Redesigning a minibinder against ALKBH7

A tryptophan on a beta strand is the landmark of this site on mitochondrial alpha-ketoglutarate-dependent dioxygenase alkB homolog 7 (ALKBH7). The starting 78-residue minibinder paired backbone to backbone with the target's strands and laid a helix against a nearby hydrophobic surface.

Target sequence: PWLRTLEAIHGFRETEKSRWSEASRAILRRVQAAAFGPGQTLLSSVHVLDLEPQGYIKPHVDSIKFCGSTIAGLSLLSPSVMRLVHTQEPGEWLELLLEPGSLYILRGSARYDFSHEILRDEESFFGERRIPRGRRISVICRSLPEGMGPGEPGQLPPACAPGPL

Starting binder: PIDLSPYPDDPDDDAAADAPPVEVPAESYIRLGPDRVLDDDGAAAGEGGAVVSVRRPPLLTRAQIRRLLRELEDDLAR

Co-folded model of the target and the binder:
């Protein structure tokens, strides 16, 4: 009975990380300030995915039970292609080229109405451009799901793998 | 272990290497299917505030990325 997002990720290791050195926390605050508005409350832990060169993430939509309205991922090491496909209209799709250091942000319809995936190496093209996959590490920050208060840490579910990262 | 060779240890070297990058066209990082069009700002437009964006230019310097990766290496080694 684990979350559907975990079933979508293959060839990976993961951790939830809430404790950071002061220097790293300062860096993360820059990332979070760029992706989230001042009125948004973030989940306290950051999800870290370590995807093997042969690893991939199947199309999925992140659980609204465990992830709020904004998902932001910092993609590191290998370039990768994220593909988003509207769940009802297959002609509505996007592809994102995530070079190392890229920060992607999903809000609105992209968060809720599109599946997203990280293409496996064999399918890793941005248009006609081949994007070879290597090891990819992603750092995923998420807003708090609606209805949760910041003062209820014992009721907050474990973070799932929210994005295609 | 994470290969940190692309990332400088020396902040002075990183500061010189990470001068603000030039602007790149959205089409180099975003592709759309035939039923969707980029708006003038390069964001995917849609009813109800559909928003997908990739931050360009990069937000973090290579030294900052190295620091995150070093800290993550300890956690991932467990």
């Amino acid at each position: 009975p684990w979350l559907r997002t975990l079933e979508a990720i293959h060839g990976f290791r993961e951790t939830e990380k809430s404790r950071w050195s002061e220097a790293s926390r300062a860096i993360l605050r820059r990332v979070q300030a760029a992706a989230f508005g001042p009125g948004q409350t973030l989940l306290s832990s950051v999800h870290v995915l370590d995807l093997e060169p042969q690893g991939y993430i199947k199309p999925h939509v992140d659980s609204i039970k465990f992830c709020g309205s904004t998902i932001a991922g910092l993609s590191l090491l290998s370039p990768s292609v994220m593909r988003l496909v509207h769940t009802q209209e297959p002609g509505e799709w996007l592809e994102l080229l995530l070079e190392p250091g890229s920060l992607y942000i999903l809000r609105g319809s992209a968060r809720y109405d599109f599946s997203h995936e990280i293409l496996r190496d064999e399918e890793s093209f941005f248009g006609e451009r081949r994007i070879p996959r290597g090891r990819r590490i992603s750092v995923i920050c998420r807003s708090l799901p609606e209805g949760m208060g910041p003062g209820e840490p014992g009721q907050l579910p474990p973070a799932c793998a929210p994005g295609p990262l | 272990p994470i290969d940190l060779s692309p990332y400088p240890d020396d902040p002075d070297d990183d500061a010189a290497a990470d001068a603000p990058p030039v602007e790149v066209p959205a089409e180099s990082y975003i592709r759309l299917g035939p039923d969707r069009v980029l708006d003038d700002d390069g964001a995917a437009a849609g009813e109800g505030g559909a928003v997908v964006s990739v931050r360009r230019p990069p937000l973090l310097t290579r030294a900052q990325i190295r620091r995150l990766l070093r800290e993550l290496e300890d956690d991932l080694a467990r």

All structures and binding effects here were computed, not measured. Every change was made to the binder, and each round was compared with the baseline, the best design up to that point.

1. In the R36F, V51I, L60F, R78K variant, predicted binding was stronger than at the start. Binder Phe36 traded a salt bridge to target Glu92 for packing against Glu92, Leu94 and Phe114. Phe60 kept leucine's contacts with target Ile27, Val31 and Leu74 and added Arg30, while Ile51 reached target Ala110. Broader nonpolar contact probably helped, though no single change was isolated. All four entered the baseline.

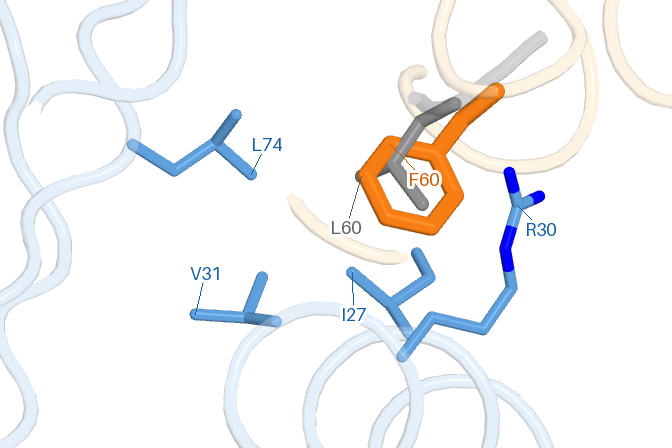
L60F beside target Ile27, Arg30, Val31 and Leu74, with the old side chain gray, the new one orange and target residues blue. In every panel, a dashed line is a polar contact in that particular model; the discussion ignores those that don't recur across predictions.

2. Y7G, R56E, F60Y and D75E rendered the binder less potent in the prediction, so the baseline stayed. Reversing the charge at binder position 56 removed its salt bridge to target Glu99, a plausible cost. Tyr60 lost contact with target Arg30, whereas Glu75 preserved the bridge to target Lys17.

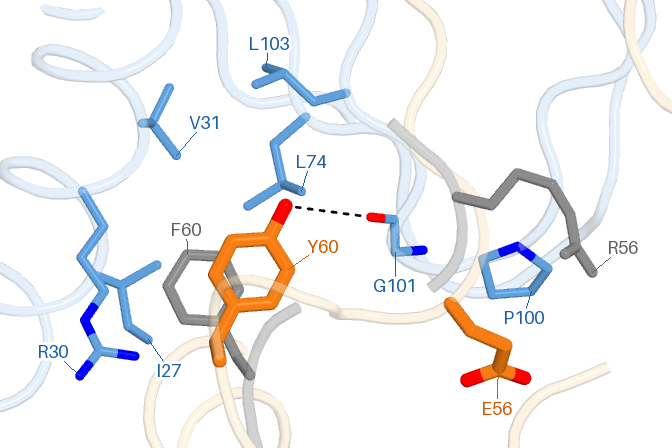
F60Y and R56E with target Ile27, Arg30, Leu74 and Pro100.

3. Consider R56K, R67Q, L69I and K78S. Predicted affinity was lowered, and the set was dropped. Binder Lys56 still paired with target Glu99, and Gln67 gained hydrogen bonds to target Ser21 and Ser24. However, Ile69 held target Leu77 but lost Leu76, suggesting that leucine's shape suited this helix position better.

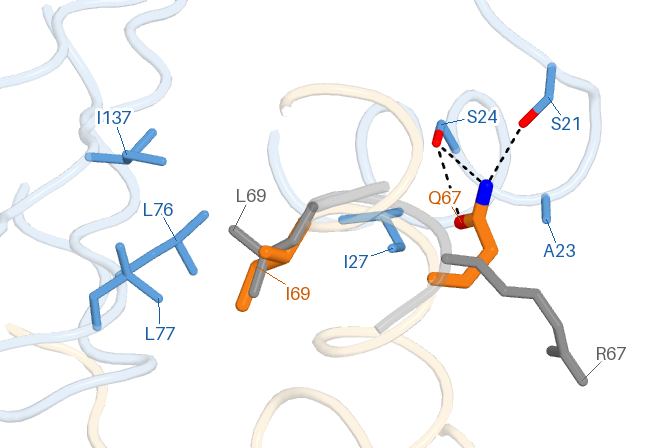
L69I and R67Q with target Ser21, Ser24, Leu76 and Leu77.

4. With Y7V, F36Y, V52F and I65M, modelled binding was far weaker than in the baseline. Binder Tyr36 kept its partners and Met65 added target Ile27, but Phe52 lost target Leu106 while staying on Leu94 and Leu96. A ring may have been too bulky among these leucines, although the contacts hardly explained so large a drop.

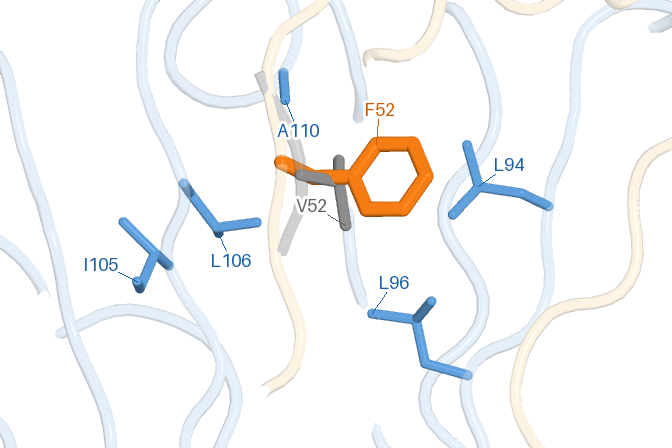
V52F among target Leu94, Leu96 and Leu106.

5. G33S and A50E made for a more potent predicted binder, and both were carried forward. Binder Ser33 kept glycine's backbone pairing with target Trp93, packed against that residue and added hydrogen bonds to the Gly91 and Trp93 backbone. Glu50 formed a salt bridge with target Arg107, which alanine had only grazed. Either change could have supplied the gain.

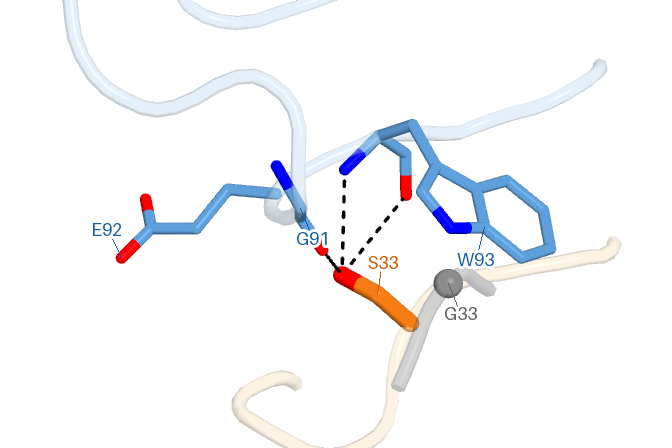
G33S beside target Gly91, Glu92 and Trp93.

6. Take R55F, R56L, Q64R and I65L. Expected affinity fell below the baseline. Binder Phe55 added packing against target Leu103 and Ile105, but Leu56 gave up the bridge to target Glu99. In the binder helix, Arg64 and Leu65 only brushed target Ile27 and Leu76, where their predecessors had packed. The losses apparently outweighed the new aromatic contact.

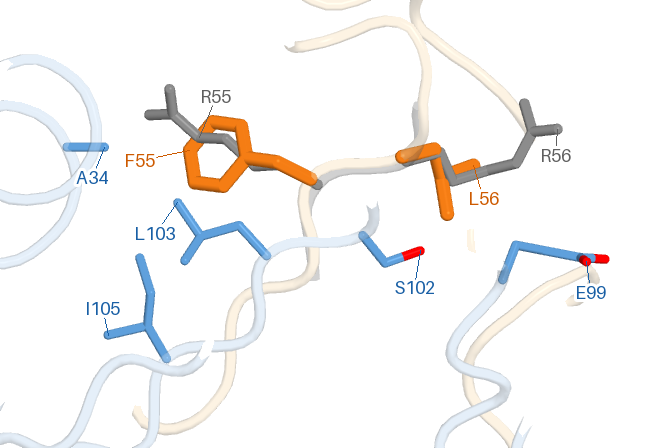
R55F and R56L with target Ala34, Glu99, Leu103 and Ile105.

7. In the P1S, Y7M, I51Q, F60Y variant, the computed hold on the target was far weaker. Binder Gln51 lost both the backbone bond to target Arg107 and the packing on Ala110, and the neighboring Glu50 lost its salt bridge. Tyr60 exchanged target Arg30 and Val31 for Gly101. A loosened strand seemed the likeliest cause.

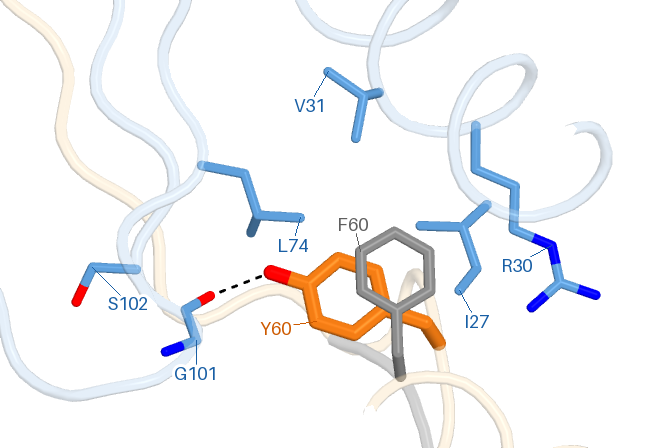
F60Y with target Ile27, Arg30, Val31, Leu74 and Gly101.

8. L32R, V52I, F60Y and A77V left predicted potency about the same, and the baseline was kept. Binder Ile52 touched target Leu106 as well as Leu94 and Leu96, and Arg32 still lay against target Leu94. Tyr60 lost target Val31 but hydrogen-bonded to the Ile27 backbone. Tyrosine was therefore tolerable here, which argued against blaming it alone for rounds 2 and 7.

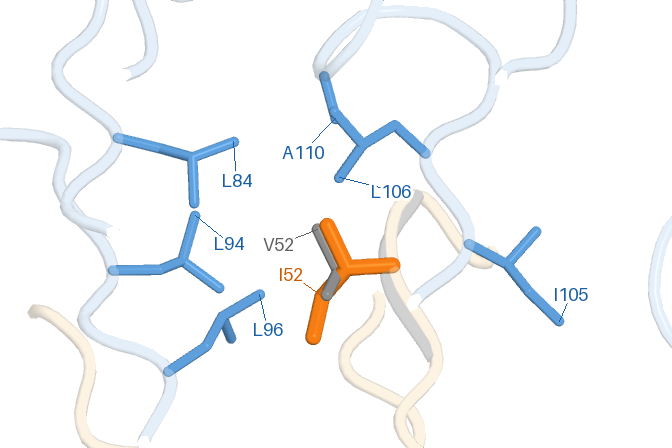
V52I among target Leu94, Leu96 and Leu106.

9. Consider F36R, I51V, V52A and P57S. Predicted affinity dropped sharply. Binder Arg36 regained the bridge to target Glu92 at the expense of packing on Leu94 and Phe114. Val51 lost its backbone bond to target Arg107, Ala52 scarcely reached the target's leucines, and Ser57 made no lasting contact. Stripping nonpolar surface from several places was the probable cost.

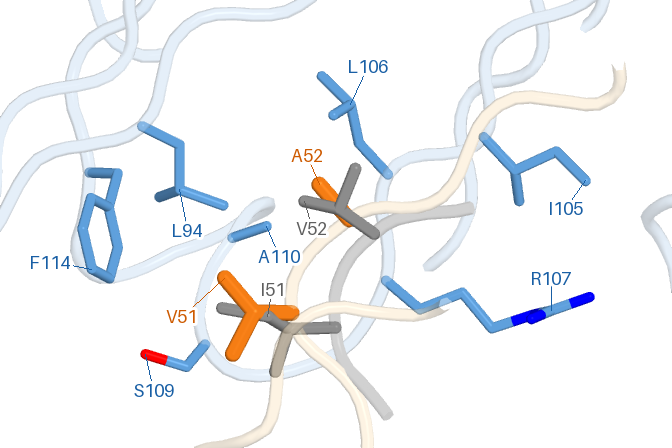
I51V and V52A with target Leu94, Leu106, Arg107 and Ala110.

10. With L4V, Y29R, F60L and L72I, modelled binding was far weaker than in the baseline. Binder Arg29, Leu60 and Ile72 all retained their predecessors' partners, and position 4 stayed off the interface, so those contacts did not explain the result. Leucine may have filled the space by target Ile27 and Leu74 less fully than phenylalanine.

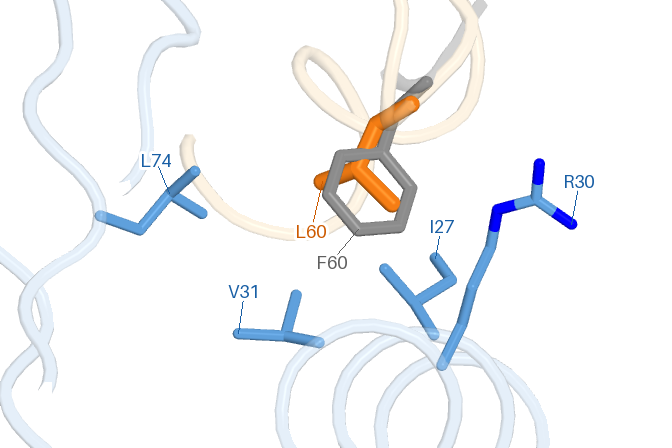
F60L beside target Ile27, Arg30, Val31 and Leu74.

11. S28G, E47A, I51E and S53E rendered the binder less potent in the calculation. Binder Glu53 gained a salt bridge to target Arg107 as Glu50 lost its own. Glu51 kept its backbone bond but left target Ala110 for Arg107 and Ser109. A charged group was plausibly a poor substitute for isoleucine at that nonpolar spot.

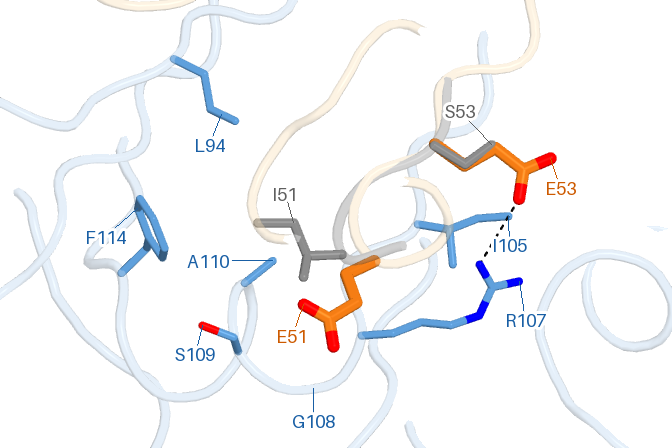
I51E and S53E with target Ile105, Arg107, Ser109 and Ala110.

12. Take Y7D, L32F, I51M and E71N. Expected affinity was lowered. Binder Met51 touched more of the target, adding Ser109 and Phe114, and Phe32 stayed on target Leu94. The shorter, neutral Asn71 kept some hydrogen bonding but lost the salt bridge to target Lys17 and the packing on Trp20, which probably loosened the helix.

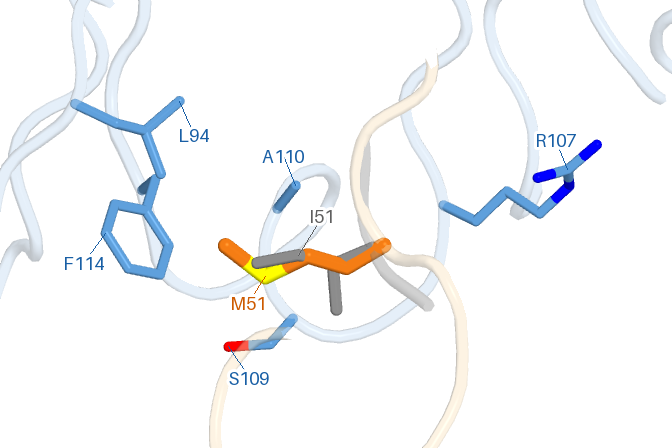
I51M with target Arg107, Ser109, Ala110 and Phe114.

13. In the R31V, E50D, E71H, D75E variant, predicted binding was far weaker. The complex could not be modelled reliably, so the new contacts were unknown. All four replaced residues had made salt bridges: binder Arg31 to target Glu95, Glu50 to target Arg107, and Glu71 and Asp75 to target Lys17. Disturbing them together may have been too much.

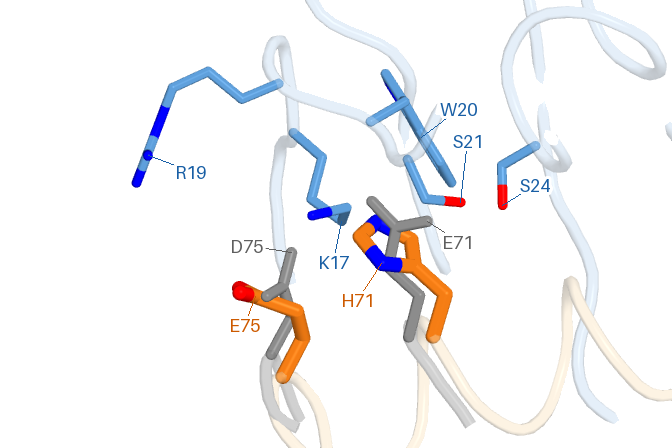
E71H and D75E with target Lys17, Trp20, Ser21 and Ser24.

14. R31S, D35R, S53A and V54R made the binder far less potent in the prediction. Binder Ser31 lost the bridge to target Glu95 and the packing on Trp93. Arg54 left target Leu96 and Leu98, took over position 53's backbone bond to target Ile105 and sat near the like-charged Arg107, suggesting a slipped strand. New bridges from binder Arg35 to target Glu89 and Glu92 did not compensate.

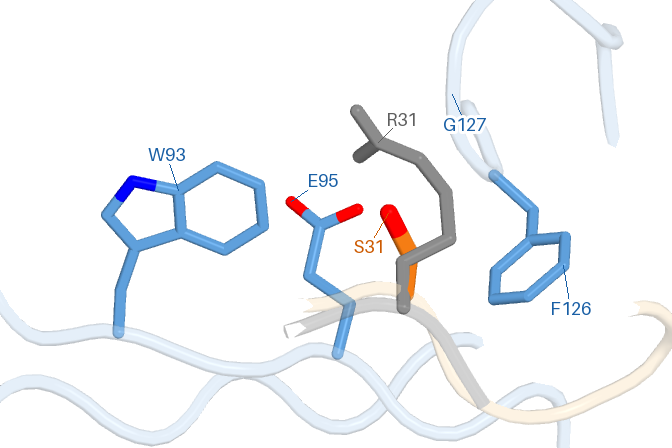
R31S with target Trp93, Glu95, Phe126 and Gly127.

15. Consider E27S, S53R, P57V and F60L. Computed affinity was lower than the baseline's. Binder Val57 lost proline's packing against target Glu99, Gly101 and Ser102, and Leu60 lost target Arg30, while Arg53 stayed paired with target Ile105. The rigid proline and broad phenylalanine probably fitted this loop to the target better.

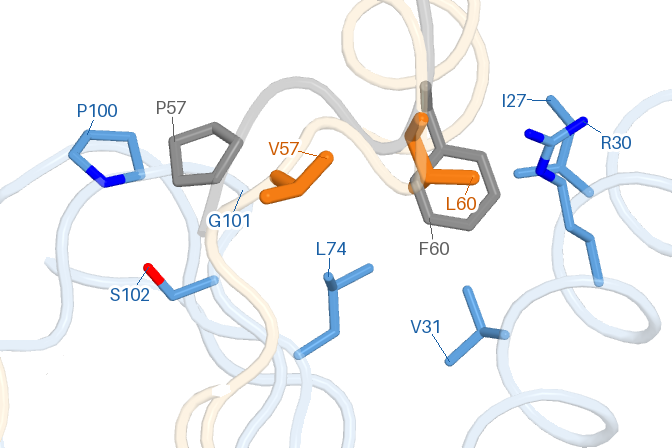
F60L and P57V with target Ile27, Arg30, Gly101 and Ser102.

16. With R31K, R56Q, P57L and Q64H, the predicted interaction was far weaker. Despite keeping the positive charge, binder Lys31 neither formed a salt bridge to target Glu95 nor packed on Trp93, hinting that arginine's reach and flat tip mattered. Gln56 also lost the bridge to target Glu99, and Leu57 only skimmed target Gly101.

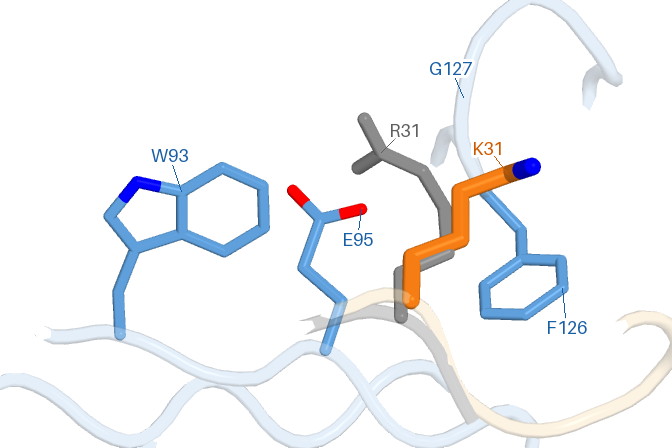
R31K with target Trp93, Glu95, Phe126 and Gly127.

17. S28A, L32R, S53E and D75E rendered the binder more potent in the prediction and became the baseline. Binder Glu53 stayed paired with target Ile105 and added a bridge to Arg107, while the other changes preserved existing contacts. That bridge may have helped, but it also formed in round 11, where binder Ile51 had been replaced, so any benefit depended on context.

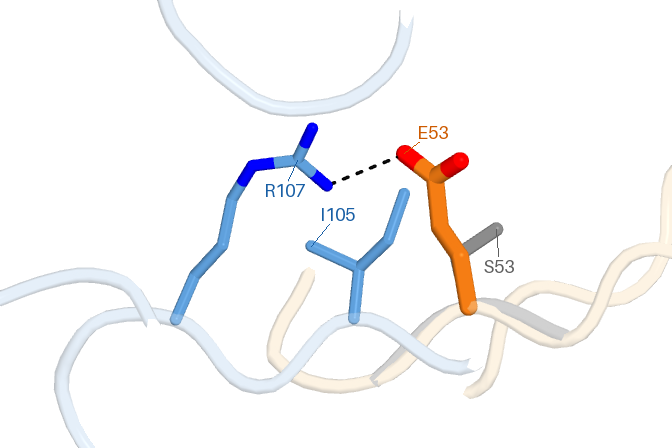
S53E beside target Ile105 and Arg107.

18. Take E53P and F60A. Predicted affinity fell steeply, and both were discarded. Binder Pro53, with neither a backbone NH nor a charge, lost the hydrogen bond to target Ile105 and the bridge to Arg107. Binder Ile51 lost its backbone pairing too, and Ala60 reached only target Ile27. Both strand disruption and lost packing likely contributed.

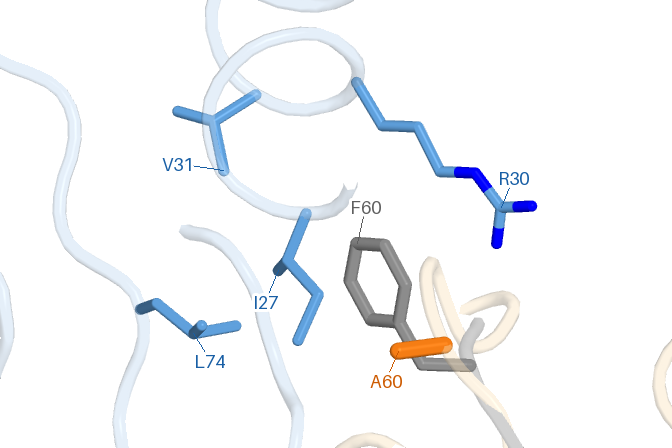
F60A beside target Ile27, Arg30, Val31 and Leu74.

The best design came from round 17. It had a confidently modelled interface and was predicted to bind far better than the start, carrying S28A, L32R, G33S, R36F, A50E, V51I, S53E, L60F, D75E and R78K.

Final binder: PIDLSPYPDDPDDDAAADAPPVEVPAEAYIRRSPDFVLDDDGAAAGEGGEIVEVRRPPLFTRAQIRRLLRELEDELAK

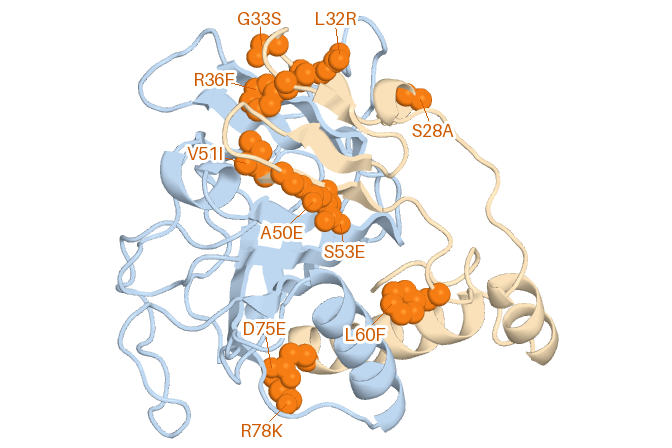
The final complex, with the target pale blue, the binder pale orange and side chains that differ from the start as orange spheres.

Since changes came in groups, the preferences at single positions remained inferences. The predictions favored intact backbone pairing with target Trp93, Glu95 and Leu97 on one strand and Leu103, Ile105 and Arg107 on another. Along the first, they favored binder Arg31 against target Trp93 and Glu95, a hydrogen-bonding serine at 33 and phenylalanine at 36. Along the second, they favored compact, branched hydrophobic side chains at binder positions 51, 52 and 54, with a glutamate within reach of target Arg107.

Beyond the strands, the favored binder had a positive charge at 56 facing target Glu99, proline at 57 and an aromatic ring at 60. Its helix presented leucines to the hydrophobic surface and acids at 71 and 75 to target Lys17. The predictions disfavored sets that put proline in the paired strand, polar or charged groups at 51 or 54, a very large or very small residue at 52, a smaller one at 60, or replacements at Arg31 and Glu71.